Q: The target is a carbonyl reductase from Lactobacillaceae: MKQAFVTGGNKGLGFEIAKQLGQQGWQVIIGSRDAKRGEEAVNQLRAAGLEEPQSVELDLSNSQTIQAAAKTITDNYHELQLLVNNAGIPGDMRVAGIETTMADLRETMEVNFFGTFELTQALFPLLKQNQGQVANITIPTTPNKLFNPFAYQTSKGAQNVMTTSLATLFETTDTPVEIFSVHPGPVSTDLNGNLQADFMQSAEEAAAGVVRLITSEEPKQGAFLEVKPAIG

The starting design is an 87-residue minibinder: SEEALNQFEISMFSAILEDYLKGLVNPEYAERLEELVKKYKNDPDKFVDGLAELLRESVFDKEKAERLIEQAREFKEKLKEKAKKMQ

This is the structural model for those sequences.
């Protein structure tokens, strides 16, 4: 059975990505900052009919939890073929560009970029062994004129650069790991007050697009893929 | 502050709406939406009133325009509720 690890998989988009991968026959492991919330999510996944869903504690701001999670996965889930880097924090989205505090920027970069890279690096030997994939859930690097939260935007831009840089390395060294970015489009979440609109997706709808792009057979090395929202 | 909340929510809503409307309506809508945000980012009532006018002029499908307007009004009411909870 193919195995997938989804970070931030205890709620929202990450939960739906894990659920829908499981419905396609993957064994899913979810990462959660809170062990209790991870177990609650596993119970929901099991109730939905997934075969042996699991959770591991993962706090991307804490290197010890990253290394422990990577060791647990490497020791117990030898068929890992997919890492979905979905976990992240928004930073202070109310502060524009130059006024972003260094504390907010450092915290956001720590979770969204440094922690994500550390996890990817720690799992790379296993993914290489299995000819696996890394999907980074990001946003376009080019900012929107109307809404450009600097810490979040910058951290996700760094993920996109990481993606293309590692993809170039893997291509030029014939390394059998595929790494790419996926932008899910706008999703109704707690961050936007669960906004319901024709231009918003539910987590379920967005996850369907993300899973379709991840599981497509087309080559995706270094790509920035986008889920297209429904345009009526 | 209420002012900061309004600016954040209106800017985020407008950015998503702008991306959605791209390719559906005349490109001039983007400048009008940006001006509307700049002028009324601290006044949800006037923002949504102006947005309703913009959508009726710009969105060809009248049923879609009215649906988007209703969604904007719901956004406004939720934003006002959040502002009250901050007090």
């Amino acid at each position: 059975m193919k195995q997938a690890f989804v970070t931030g998989g205890n709620k929202g988009l990450g939960f739906e990505i894990a659920k829908q991968l499981g419905q396609q026959g993957w064994q899913v492991i979810i990462g959660s900052r809170d062990a209790k919330r991870g177990e609650e999510a596993v119970n929901q996944l099991r109730a939905a009919g997934l075969e042996e869903p699991q959770s591991v504690e993962l706090d991307l701001s804490n290197s010890q939890t990253i290394q422990a999670a990577a060791k647990t996965i490497t020791d117990n889930y030898h068929e890992l073929q997919l890492l979905v880097n979905n976990a992240g924090i928004p930073g202070d989205m109310r502060v524009a560009g130059i006024e972003t505090t260094m504390a907010d920027l450092r915290e956001t970069m720590e979770v969204n970029f440094f922690g994500t890279f550390e996890l990817t690096q720690a799992l790379f030997p296993l993914l290489k062994q299995n000819q696996g994939q890394v999907a980074n859930i990001t946003i376009p690097t080019t900012p929107n004129k109307l809404f450009n939260p600097f810490a979040y935007q910058t951290s996700k831009g760094a993920q996109n650069v990481m993606t293309t840089s590692l993809a170039t390395l893997f291509e030029t060294t014939d390394t059998p790991v595929e790494i790419f970015s996926v932008h899910p489009g706008p999703v109704s979440t707690d961050l936007n007050g669960n906004l319901q609109a024709d231009f918003m997706q539910s987590a379920e709808e967005a996850a369907a697009g993300v899973v379709r792009l991840i599981t497509s057979e087309e080559p995706k090395q270094g790509a920035f893929l986008e889920v297209k929202p429904a345009i009526g | 502050s209420e002012e900061a909340l309004n600016q954040f929510e209106i800017s985020m809503f407008s950015a998503i709406l702008e991306d959605y409307l791209k390719g559906l309506v005349n490109p001039e809508y983007a400048e009008r939406l940006e001006e509307l945000v700049k002028k009324y980012k601290n006044d949800p009532d006037k923002f949504v009133d102006g947005l309703a006018e913009l959508l009726r002029e710009s969105v060809f499908d009248k049923e879609k325009a009215e649906r988007l307007i209703e969604q904007a009004r719901e956004f406004k009411e939720k934003l006002k509720e959040k502002a009250k909870k901050m007090q």

Where do they meet?

A: On target loops. The binder's first helix lays Phe8, Met12 and Ala15 against target Phe147, and Phe13, Ile16, Leu17 and Tyr20 around target Phe199. Helix 2 covers target Leu146, while Arg67 and Gln71 in helix 4 engage target Asp198. All structures and binding outcomes here are computed predictions, not measurements.

Q: Would Phe8Asn/Ile16Asn make the binder better?

A: Probably not; it looks far worse. Phe8 normally rests against target Met93, Arg94 and Phe147, and Ile16 against target Pro186, Phe199 and Met200. The variant cannot be placed reliably, plausibly because small polar amides cover these greasy patches poorly.

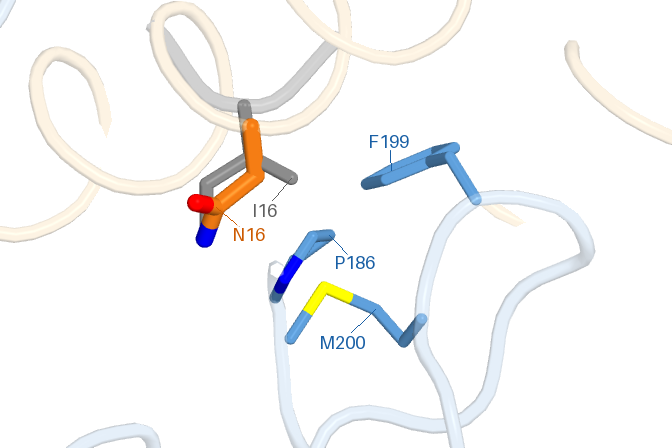
Ile16Asn, with the old side chain gray, the new one orange, and target Pro186, Phe199 and Met200 blue. Here and below, any dashes link polar atoms that lie close in one sampled model; only those that persist from model to model count as bonds in the text.

Q: I need a binder at least as good as the template, our best design so far. Does Ser11Leu/Ser14Trp clear that bar?

A: No, it is predicted to fall far short. Both helix 1 serines only graze the target around Leu146. With the larger residues no dependable complex emerges, perhaps for lack of room.

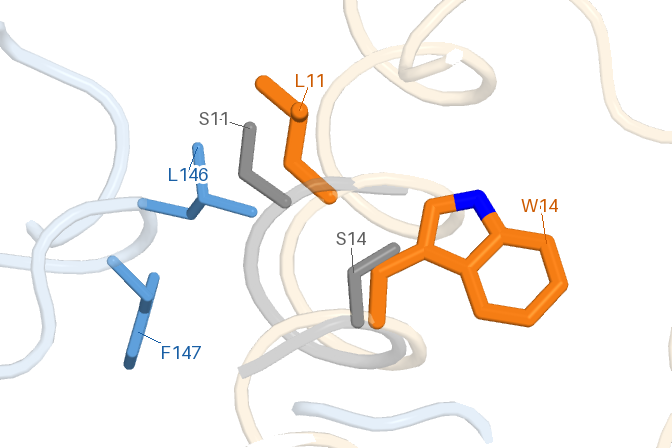
Ser11Leu/Ser14Trp beside target Leu146 and Phe147.

Q: What happens to binding with Ser11Val/Glu34Gln/Gln71His?

A: It probably deteriorates. Val11 sits more firmly against target Phe147, and Gln34 reaches target Lys145. However, His71 keeps only the backbone hydrogen bond to target Asp198, losing the side-chain one, and binder Ala15, Leu24 and Arg67 lose some packing. Those losses may outweigh the gains.

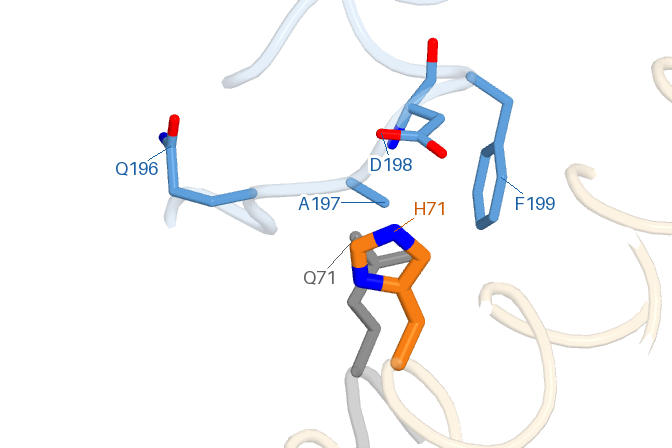
Gln71His beside target Gln196, Ala197, Asp198 and Phe199.

Q: Is binding diminished in the Phe8Arg/Met12Arg design?

A: Yes, greatly, in the prediction, which finds no convincing arrangement. Both original residues lie against target Phe147, and burying charged arginines around that ring is probably costly.

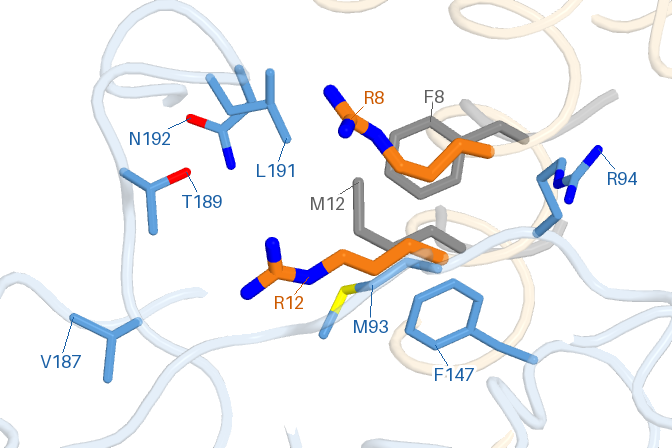
Phe8Arg/Met12Arg among target residues including Met93, Arg94, Phe147 and Asn192.

Q: Is Ser11Phe/Ile16Leu/Leu24Tyr likely to make the binder stickier?

A: No, likely less sticky. Phe11 still only skims the target, while Leu16 and Tyr24 keep their predecessors' partners. Binder Tyr20 gains target Ile231, but Glu18 leaves target Leu146 and Lys64 loses its hydrogen bond to target Gly232, suggesting a subtly poorer fit.

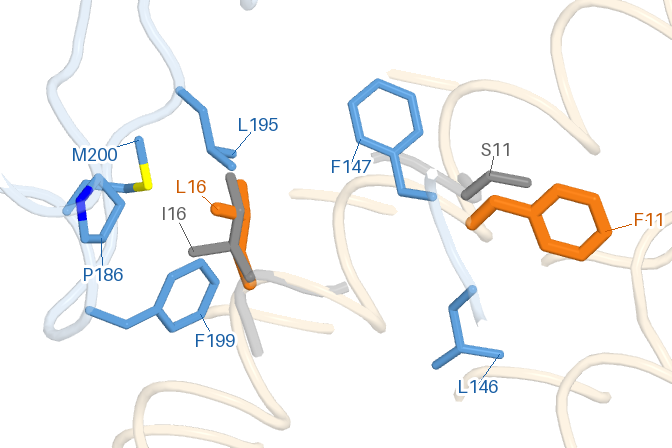
Ile16Leu and Ser11Phe with target Leu146, Phe147, Pro186, Phe199 and Met200.

Q: Does Leu24Glu/Lys82Ile strengthen or weaken the complex?

A: Probably neither, so the template stays. Loop residue 24 lets go of target Ile231, and residue 82 loses its faint touch on target Asn192 and Gly193, while binder Phe8 picks up target Leu191. The lost peripheral contacts seem dispensable.

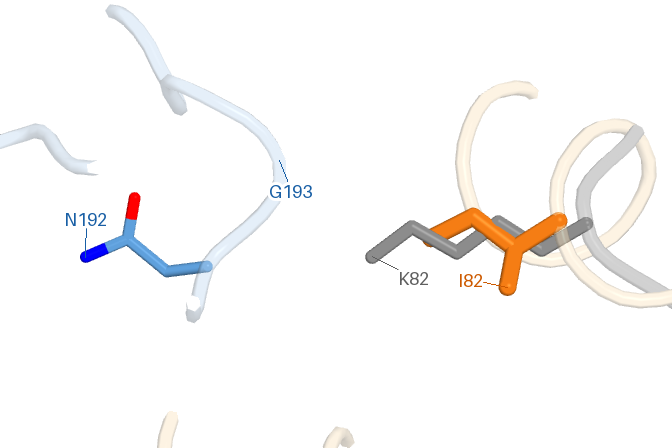
Lys82Ile near target Asn192 and Gly193.

Q: Would Met12Glu/Ile16Asp/Phe60Lys improve the binder?

A: Probably not; it looks far worse, with no trustworthy placement. Loop residue Phe60 has no stable target partner, so the likelier problem is putting carboxylates where Met12 and Ile16 cover target Phe147 and Phe199.

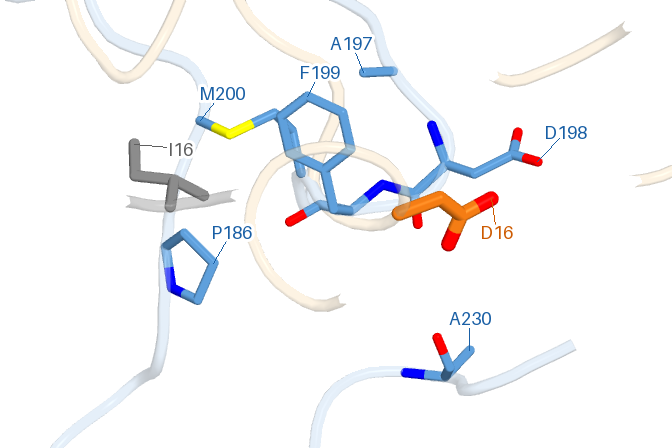
Ile16Asp, overlaid on the template's pose, near target Pro186, Asp198, Phe199 and Met200.

Q: Does Gln71Met/Phe75Asp/Lys82Ser at least match the template?

A: No, it is expected to fall well short, and its position on the target is uncertain. All three substitutions lie in helix 4. Methionine cannot replace Gln71's hydrogen bonds to target Asp198, and Asp75 brings charge near target Leu195; either could hurt.

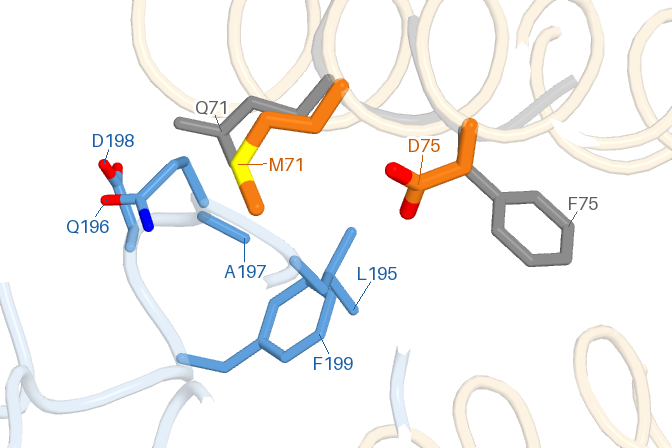
Gln71Met/Phe75Asp, overlaid on the template's pose, along target Leu195 through Phe199.

Q: What happens when the binder carries Glu9Met/Ile16Phe/Glu74Gln?

A: Binding probably improves, and this design becomes the template. Met9 reaches target Asn192, where glutamate had no lasting contact. Phe16 offers a broader surface to target Pro186, Phe199 and Met200, while residue 74 stays unengaged. Binder Phe75 also settles against target Leu195, though Leu24 leaves target Ile231. Better nonpolar coverage is a plausible cause, but no single substitution can take the credit.

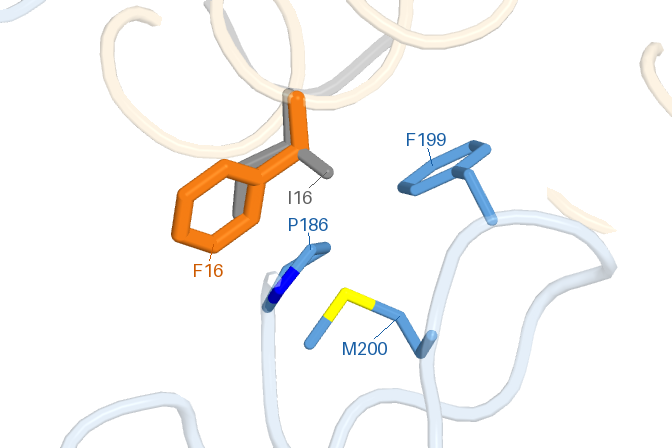
Ile16Phe against target Pro186, Phe199 and Met200.

Q: Does Leu17Thr/Glu18Asp/Arg67Lys diminish binding?

A: Yes, sharply, by prediction, leaving no well-defined complex. In the template, Leu17 touches target Phe199, Glu18 hydrogen-bonds to target Asn144, and Arg67 forms a salt bridge with target Asp198. The charges are conserved, so reduced reach or lost nonpolar surface may be responsible.

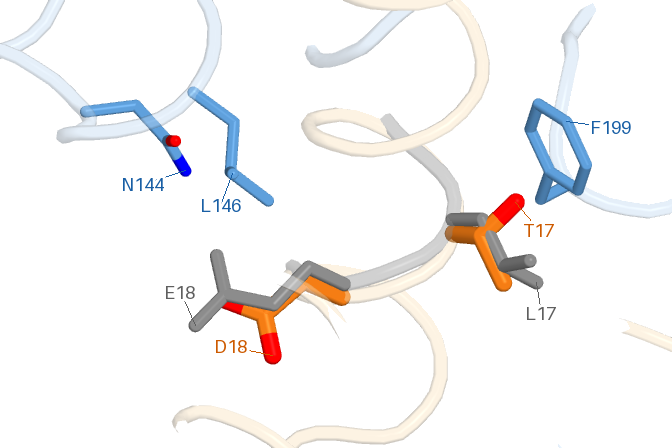
Glu18Asp and Leu17Thr near target Asn144, Leu146 and Phe199.

Q: Is Phe16Val/Lys78Glu likely to be stickier?

A: No, likely less sticky. Val16 meets the same target residues as phenylalanine but presumably fills the space less fully. Residue 78 also loses its light contact with target Gly193 and Asn194, and binder Glu18 its hydrogen bond to target Asn144.

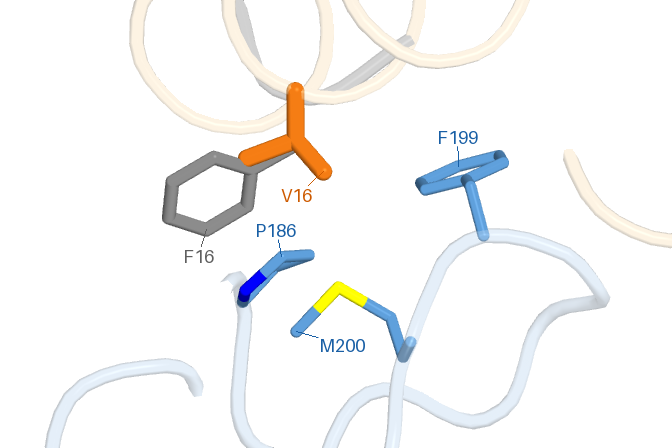
Phe16Val against target Pro186, Phe199 and Met200.

Q: Does Phe13Trp/Leu17Met strengthen or weaken the complex?

A: It is predicted to weaken it greatly. Residue 13 still meets target Leu195 and Phe199, and residue 17 still meets Phe199, so the contacts do not explain the drop.

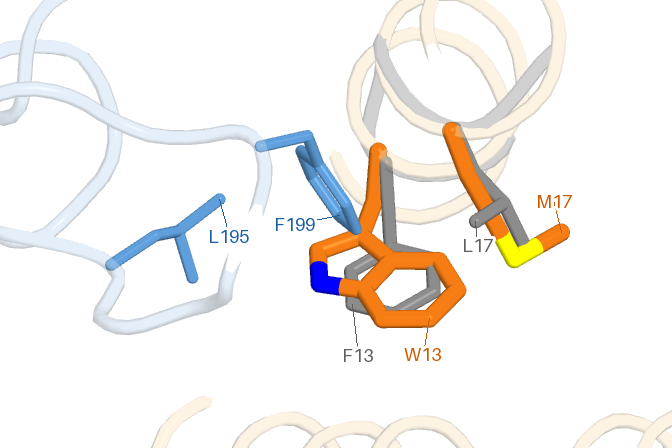
Phe13Trp/Leu17Met beside target Leu195 and Phe199.

Q: Would Met9Phe/Met12Arg/Gln74Glu make a better binder?

A: Probably not; it looks far worse. Phe9 retains target Asn192, and residue 74 remains free. Arg12 keeps target Phe147 but loses Asn192, and its charge may be unwelcome where methionine lay.

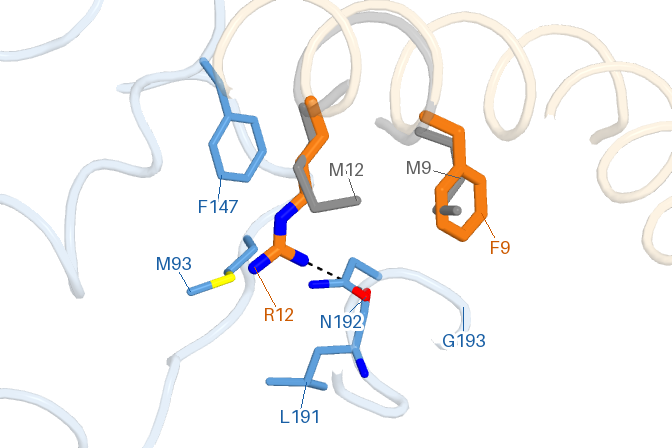
Met12Arg and Met9Phe with target Met93, Phe147, Leu191, Asn192 and Gly193.

Q: I need to equal the template or beat it. Does Phe16Asn/Tyr20Phe manage that?

A: No, it is predicted to fall far short. Both positions keep their partners, and binder Lys78 even gains a hydrogen bond to the backbone of target Asn194. A polar Asn16 probably suits its hydrophobic surroundings badly, although losing Tyr20's hydroxyl could contribute.

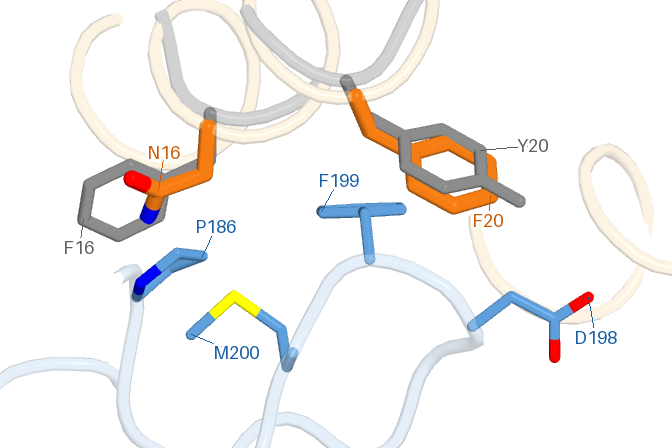
Phe16Asn/Tyr20Phe beside target Pro186, Asp198, Phe199 and Met200.

Q: What happens to binding with Leu24Gln/Phe75Met?

A: It probably improves, making this the new template. Residue 24 has no stable partner before or after, and Met75 takes over the contact with target Leu195. Binder Leu68 gains target Asp198, while Glu18 loses its hydrogen bond to target Asn144. Flexible methionine may let helix 4 settle better, but the contacts give no clear explanation.

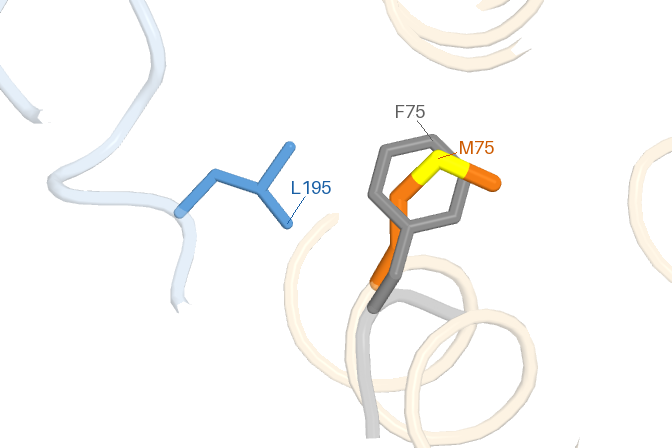
Phe75Met beside target Leu195.

Q: Is binding diminished in the Met9Leu/Leu17Phe/Gln71His design?

A: Yes, the expected loss is large, and no reliable binding geometry appears. A ring replacing Leu17 may crowd target Phe199, and histidine may again disrupt Gln71's bonding to target Asp198. The change at residue 9, beside target Asn192, could also matter.

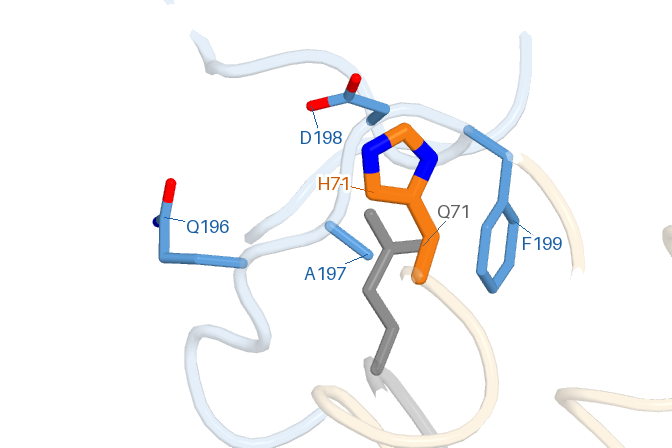
Gln71His with target Gln196 through Phe199.

Q: Is Ser11Ile/Met12Ile/Phe13Trp likely to make the binder stickier?

A: No, likely much less sticky. In this template, Ser11 hydrogen-bonds to the backbone of target Leu146, which isoleucine's side chain cannot do. Ile12 loses target Asn192, and binder Ala15 and Tyr20 lose packing. Trp13 adds target Ala197 and new hydrogen bonds reach target Asn144, apparently without compensating.

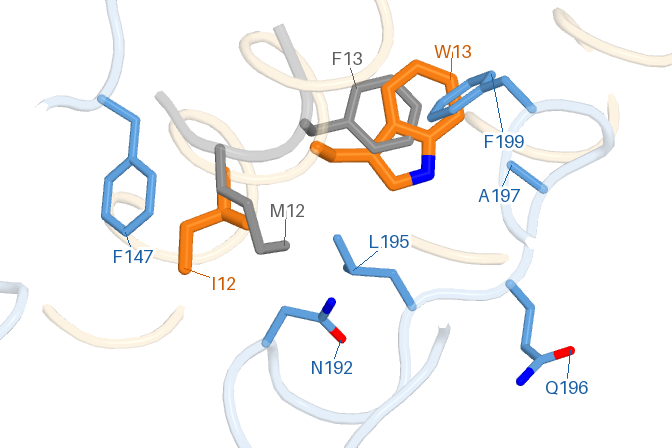
Phe13Trp and Met12Ile among target Phe147, Asn192, Leu195, Ala197 and Phe199.

Q: Does Met12Gln/Leu17Val/Met86Trp strengthen or weaken the complex?

A: It probably weakens it severely, with no clear docking arrangement. Met86 has no regular target contact, so suspicion falls on polar Gln12 beside target Phe147 and shorter Val17 beside target Phe199.

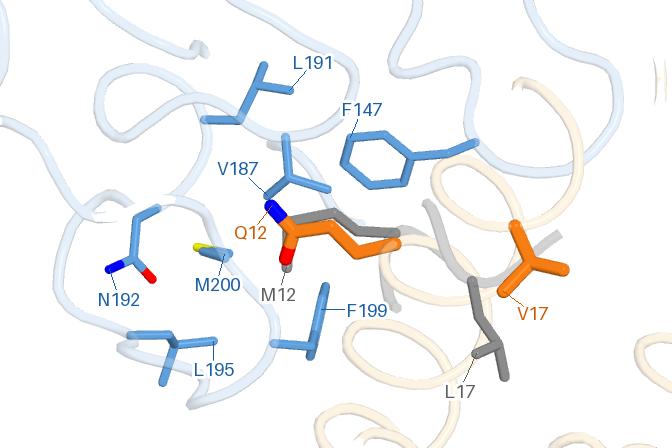
Met12Gln/Leu17Val among target residues including Phe147, Asn192 and Phe199.

Q: Which design is best overall?

A: The one carrying Glu9Met/Ile16Phe/Leu24Gln/Glu74Gln/Phe75Met, predicted to bind far better than the start through a confidently modelled interface: SEEALNQFMISMFSAFLEDYLKGQVNPEYAERLEELVKKYKNDPDKFVDGLAELLRESVFDKEKAERLIEQARQMKEKLKEKAKKMQ

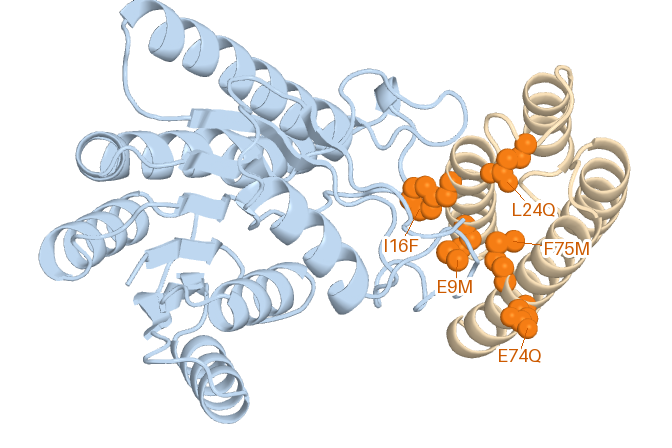
The final complex, with the target pale blue, the binder pale orange, and side chains that differ from the start as orange spheres.

Q: So what does this target want from a binder?

A: The predictions favor a closely fitted hydrophobic face on helix 1: Phe8, Met12 and Ala15 around target Phe147, Met9 by target Asn192, and Phe13, Phe16 and Leu17 around target Phe199. In helix 4, they favor Arg67 and Gln71 as polar partners for target Asp198, with Met75 against target Leu195.

Because substitutions come in groups, each preference is an inference. Still, the predictions argue against polar or charged residues at binder positions 8, 12 and 16, bulk in place of Ser11 or Ser14, tryptophan at 13, and replacing Leu17 or Gln71. Shape appears to matter alongside hydrophobicity, since even nonpolar replacements that keep the same partners can fare much worse.